The surface that this nanobody covers on its target, a bacterial 4a-hydroxytetrahydrobiopterin dehydratase, takes in the end of the first helix and the loop after it, a neighboring strand, and the C-terminal helix with its short tail. All structures and outcomes here are computed rather than measured, so every verdict on binding is a prediction drawn from a modeled interface.

Target sequence: MPNRLTEAQIHQHMRNLPGWTTDGQSLFYVQTFEDFVDAIAFVNQLIEPAEELGHHPDITIQYNRVSLQLTTHDAQGLTHLDFQLAHKILQL

Starting nanobody: QVQLQESGGGLVQAGGSLRLSCVASGRDISDYPMVWFRQAPGKERKFVAAIGKRNKLYAESVKGRFTISRDNAKNTVHLQMNSLKPEDTAVYYCHSTDDDGEEEYWGKGTQVTVSS

A model of the two together, with the target as the first chain:
Amino acid sequence: MPNRLTEAQIHQHMRNLPGWTTDGQSLFYVQTFEDFVDAIAFVNQLIEPAEELGHHPDITIQYNRVSLQLTTHDAQGLTHLDFQLAHKILQL
Amino acid sequence: QVQLQESGGGLVQAGGSLRLSCVASGRDISDYPMVWFRQAPGKERKFVAAIGKRNKLYAESVKGRFTISRDNAKNTVHLQMNSLKPEDTAVYYCHSTDDDGEEEYWGKGTQVTVSS
């Protein structure tokens, strides 16, 4: 069971996570693409890192806008798994 | 040992353009996200642009004006900055991390000064 991160740990990790924001409980990422095809292509790219880690984002698609939310439900907050997945998503 | 070296900064009038380069050694940049940050005097470093394998991400303040790209054969990332404004004045840093974001690598920075 991954351990919930402290506020200080979260702050430190956020410094290296451009494009993501946090409320201390979840990580949020929003990107608007040129069209629906590009938005869906990005969502499909999420499959591999999410499956490799066994950790999955909440995904919302509004035409060309994709919103991601990461949290660790079992920890009722953020863990290293959330940040690991966020970093893998930046590598896409 | 990973090393990042920026170049291409300078003094430019508002509305002008600059092209920054970041040469990496000690790792193949094609396998890692590469990021530009900037830091104005007395302020925290702020995100500018990032490039992954297929995707690019920009801060809202630079969308449409800046373009990030890379040349994997030269292990180099570029930031093309057009329509420069005085608020773009900052030291620009090239940044990368290891796979899980725990190790940070920063260049020494290159100064960009935009005069009105």

Residues are numbered sequentially along each chain, without antibody conventions. At the start, the backbone of the binder's CDR2 residues K53, R54 and N55 hydrogen-bonds to the target's terminal L92, and binder L57 rests on target Y29. In CDR1, P33 lies against target L90 and Q91, while V35 joins framework residues F37 and F47 around target P18. In CDR3, E104 hydrogen-bonds to target N16. Each mutant is built on, and compared with, the best design so far, called the incumbent.

The first mutant combines D100T and E102L in CDR3 and is a better predicted binder. Position 100 stays at the fringe, near target H87. E102 only grazes target H13 and H80, whereas leucine packs against H13, and binder N55 gains contact with target F42. A nonpolar side chain on the histidine ring plausibly helps, but neither substitution is tested alone. Both are carried forward.

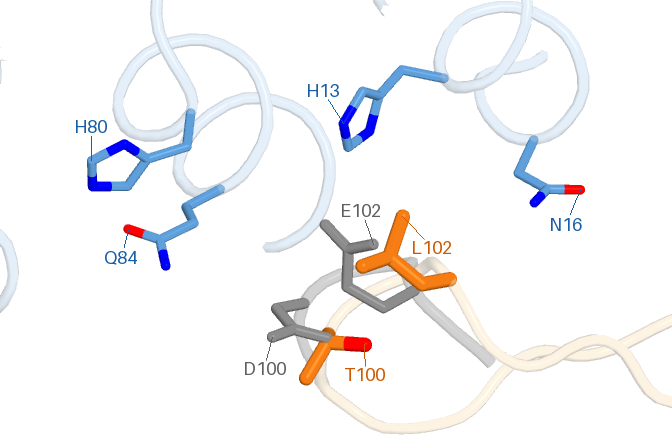
E102L and D100T near target H13, N16, H80 and Q84, with old side chains gray, new ones orange and target residues blue. The close-ups each come from a single predicted structure, whose polar contacts are dashed; the text counts only contacts that most of the models share.

N55Y, in CDR2, is computed to be strongly unfavorable. The asparagine hydrogen-bonds to target Q31, touches F42 and pairs its backbone with L92. The tyrosine mutant cannot be placed reliably on the target, so the ring may be hard to accommodate in this incumbent.

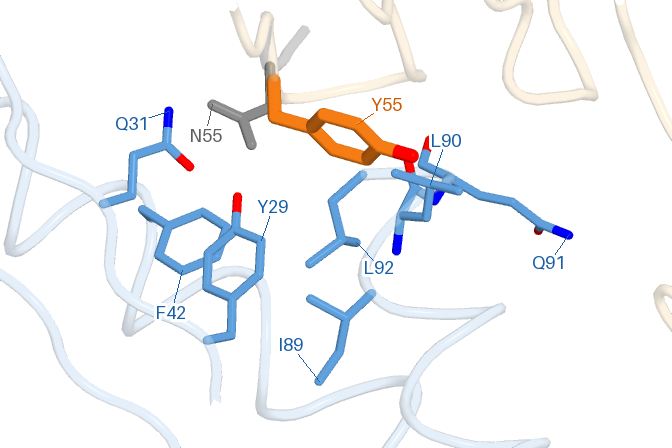
N55Y, laid onto the earlier design's pose, among target Y29, Q31, F42 and L92.

Together, G52P in CDR2 and T100P in CDR3 underperform badly in silico. G52 skims target L90 to L92, T100 skims H87, and the mutant has no dependable binding geometry. Proline restricts the backbone and removes its amide hydrogen, so either substitution could distort a loop.

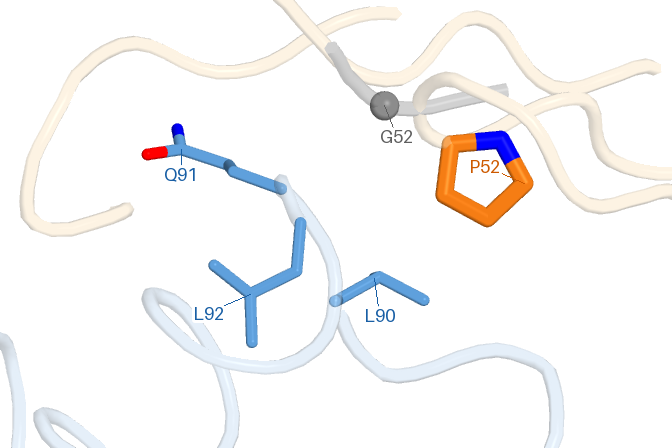
G52P beside target L90, Q91 and L92.

L57I leaves predicted binding about the same and is not kept. Both isomers pack against target Y29, suggesting that this CDR2 site tolerates a change in branching.

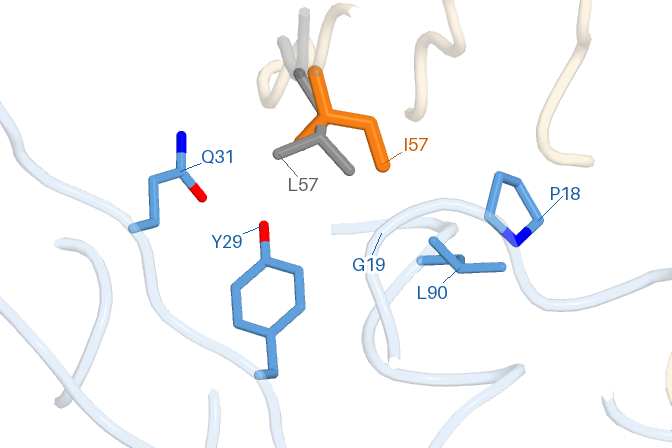
L57I near target P18, Y29 and Q31.

H95F, at the base of CDR3, is expected to reduce affinity. Histidine hydrogen-bonds to target N16, while phenylalanine only packs against it. Binder T97 also loses contact with N16, and N55 shifts from target Q31 and F42 toward Q45 and L92. The amide of N16 probably prefers a polar partner here.

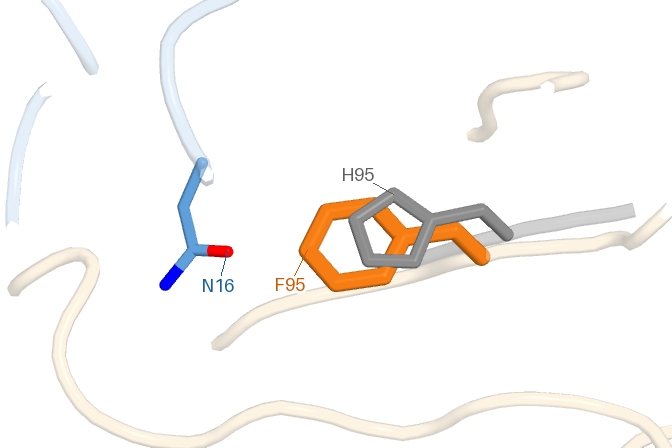
H95F next to target N16.

The CDR3 pair T97S and D98T gives a poorer predicted binder. T97 packs against target N16 and hydrogen-bonds to H87, which also bonds to the backbone of D98. In the mutant these all fade to glancing contacts. The missing methyl group at 97 or the new branching at 98 could be responsible.

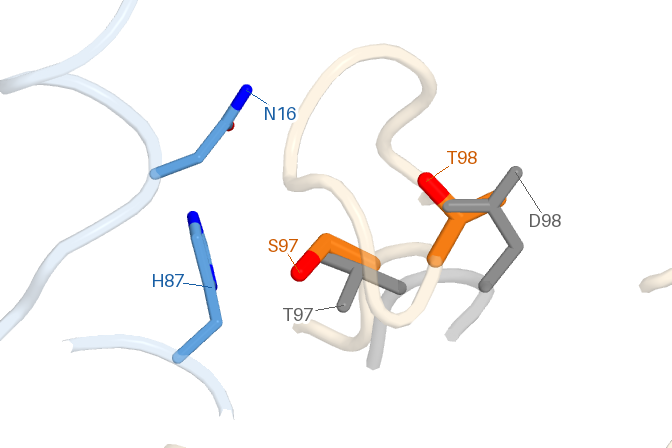
T97S and D98T with target N16 and H87.

K53Y, in CDR2, is computed to be neutral, and the incumbent stands. The backbone bond to target Q91 persists, and the ring adds contact with L92 without evident benefit. This position seems to work mainly through its main chain.

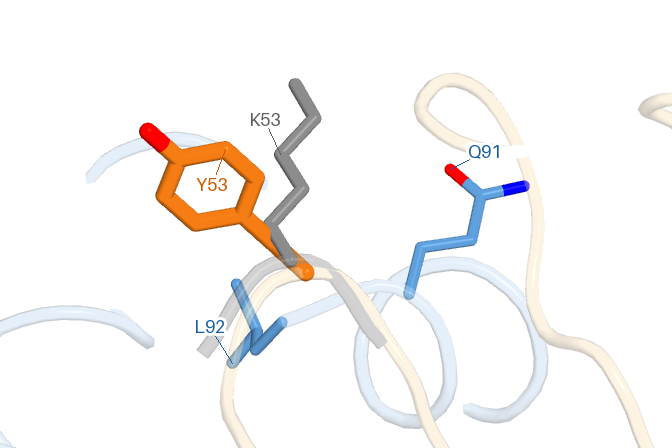
K53Y beside target Q91 and L92.

The mutant carrying R54Y in CDR2 and G101L in CDR3 underperforms in silico. Position 54 trades a backbone hydrogen bond to target L92 for packing on Q45 and L92. Position 101 trades its bond to target N16 for packing on F83 and H87. Among other shifts, binder L102 leaves target H13. The new packing apparently fails to repay these losses.

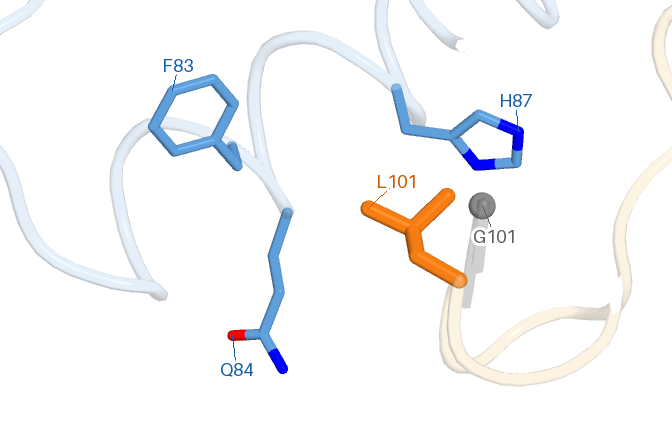
G101L near target F83, Q84 and H87.

V35W in CDR1, paired with D99T in CDR3, is expected to reduce affinity sharply. V35 sits against target P18, D99 lies loosely by H87 and Q91, and no convincing complex emerges for the mutant. Crowding by the much larger tryptophan is a reasonable guess, though D99T may contribute.

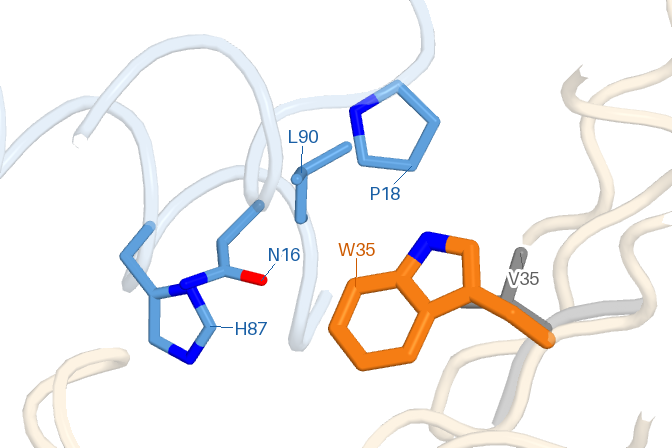
V35W among target N16, P18, H87 and L90.

L57S makes a far poorer predicted binder. Leucine covers the ring of target Y29, whereas with serine the binder's placement becomes uncertain. Since isoleucine is tolerated, the site appears to need nonpolar bulk.

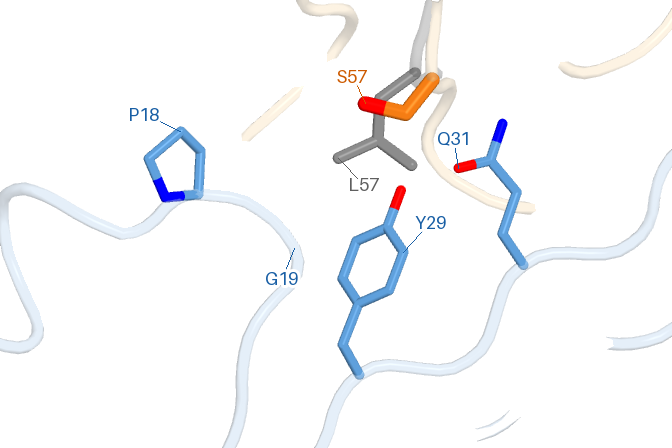
L57S near target P18, G19, Y29 and Q31.

P33L, in CDR1, is computed to be favorable and joins the incumbent. Proline touches target L90 and Q91, while leucine packs on L90 alone. Binder V35 leaves target P18, and N55 exchanges target Q31 and F42 for a hydrogen bond to Q45 and closer engagement with L92. The gain may come from the hydrophobic leucine pair or from this wider resettling.

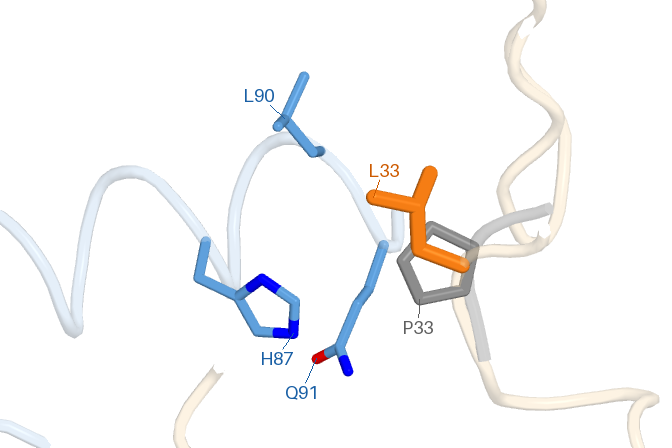
P33L beside target H87, L90 and Q91.

G52R with N55Q, both in CDR2, underperforms severely in silico. In the incumbent, G52 brushes the target's C-terminal residues, and N55 hydrogen-bonds to target Q45 and L92. The mutant yields no trustworthy pose. As in the mutant containing G52P, there may be too little room at 52, but neither case isolates the glycine.

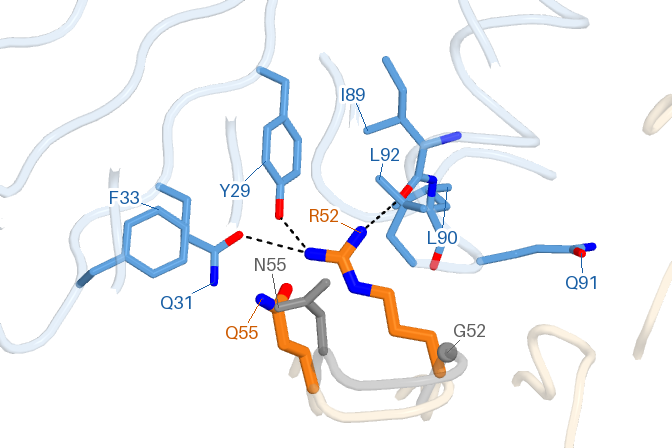
G52R and N55Q with target Y29, Q31, F33 and I89 to L92.

K53R with N55Y outperforms the incumbent in silico, and both are carried forward. Arginine keeps the backbone bonds to target Q91 and L92. Tyrosine gives up the hydrogen bond to Q45 but retains backbone pairing with L92, and packs among target F33, F42, Q45 and L92, a largely hydrophobic patch that suits an aromatic ring. The contrast with N55Y alone suggests that P33L, K53R or both allow the ring to fit.

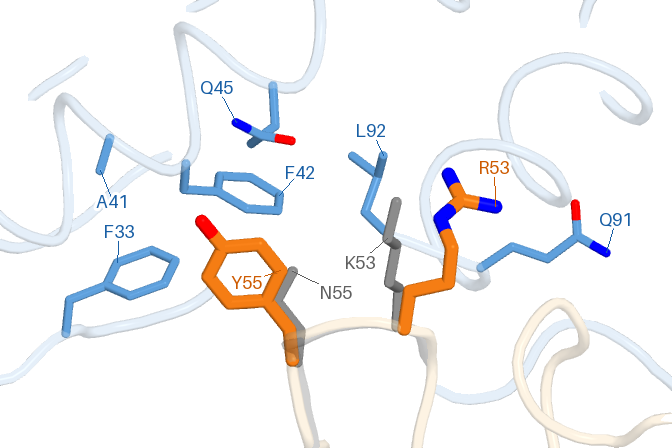
N55Y and K53R with target F33, F42, Q45, Q91 and L92.

Y55F is computed to be highly unfavorable. It removes only a hydroxyl, yet the well-defined packing on target F33, F42, Q45 and L92 gives way to an unresolved binding mode. The hydroxyl has no modeled hydrogen bond to the target, so the contacts do not explain this result.

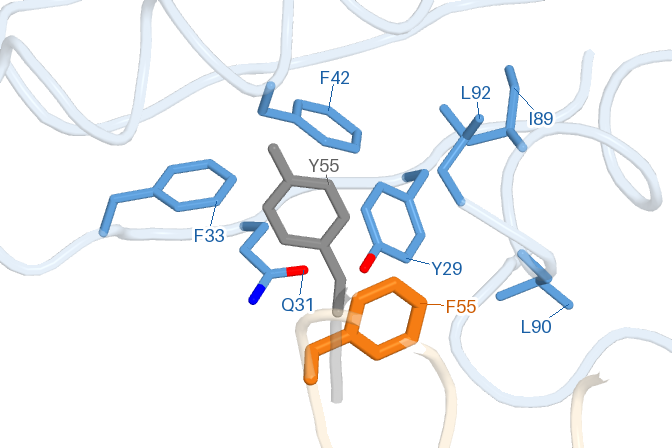
Y55F among target Y29, Q31, F33, F42 and L92.

D98L, in CDR3, is expected to enhance affinity and is retained. In this incumbent the aspartate hardly reaches target H87, whereas the leucine's backbone hydrogen-bonds to it. The new side chain does not pack on the target, so it may act by adjusting the loop's shape.

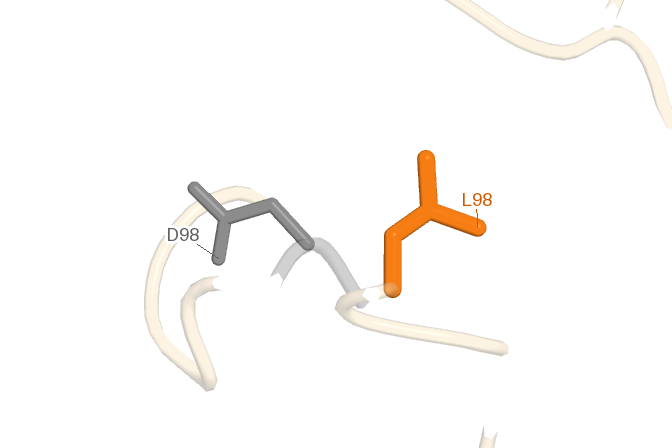
D98L, with no target residue close enough to be drawn.

R54E performs on a par with the incumbent in silico and is set aside. The backbone bond to target L92 survives, and glutamate adds a hydrogen bond to Q45. Charge seems to matter little at this CDR2 position.

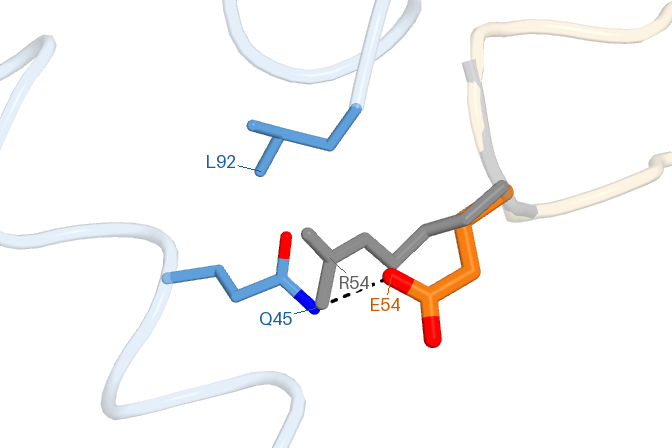
R54E beside target Q45 and L92.

With D99S, the nanobody is a poorer predicted binder. Aspartate lies loosely by target H87 and Q91, and serine gains a backbone hydrogen bond to H87. However, binder T97 and E104 both stop packing on target N16, which probably outweighs the new bond.

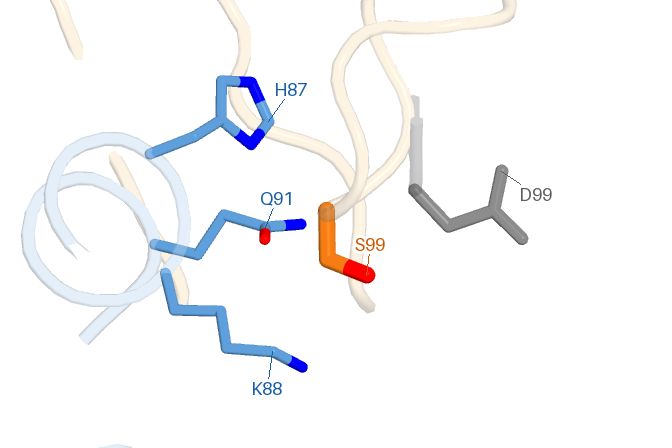
D99S near target H87, K88 and Q91.

Combining R54E and D99S is computed to be unfavorable. E54 again bonds to target Q45 and L92, but S99 makes no lasting contact. Binder T97 shifts its packing from target N16 to H87, and L98 loses its bond to H87. The single mutants point to D99S as the likelier cause.

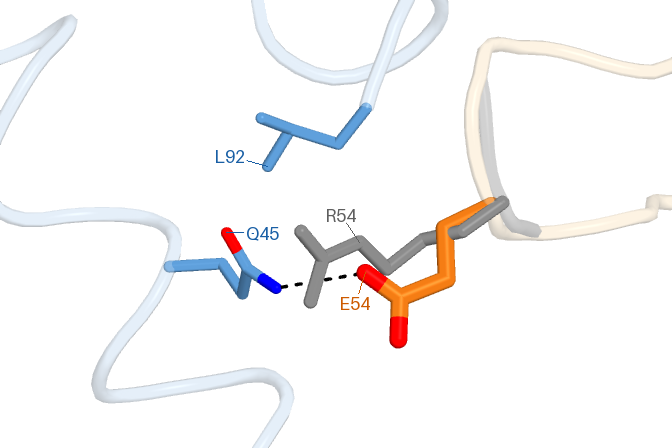
R54E with target Q45 and L92.

The best design overall carries P33L, K53R, N55Y, D98L, D100T and E102L. It is a far better predicted binder than the starting nanobody, and its interface is modeled with confidence.

Final nanobody: QVQLQESGGGLVQAGGSLRLSCVASGRDISDYLMVWFRQAPGKERKFVAAIGRRYKLYAESVKGRFTISRDNAKNTVHLQMNSLKPEDTAVYYCHSTLDTGLEEYWGKGTQVTVSS

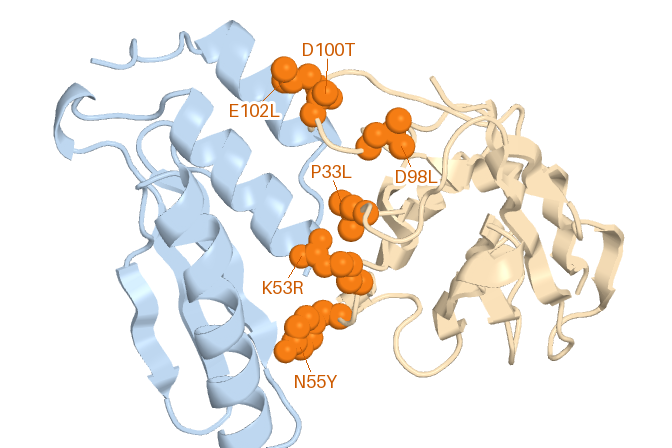
The final complex, with the target pale blue, the binder pale orange and side chains that differ from the start as orange spheres.

Against this target, the predictions favor a binder whose backbone at positions 53 to 55 pairs with the target's C-terminal Q91 and L92. There is some freedom in the side chains at 53 and 54, provided that pairing survives. Around it they favor leucine at 33 against target L90, leucine or isoleucine at 57 against Y29, and tyrosine at 55 against F33, F42 and L92, the tyrosine being favored only in the company of binder L33 and R53. Framework F47 continues to cover target P18.

In CDR3, the favored designs keep H95, T97 and E104 on target N16, with leucine at 98 bonding through its backbone to H87 and aspartate retained at 99. The predictions argue against serine at 57, phenylalanine at 55 or 95, and changes that loosen the hold on target N16, even when they add contacts elsewhere. On the weaker evidence of paired substitutions, they also discourage replacing G52, placing proline at 100 or putting tryptophan at 35.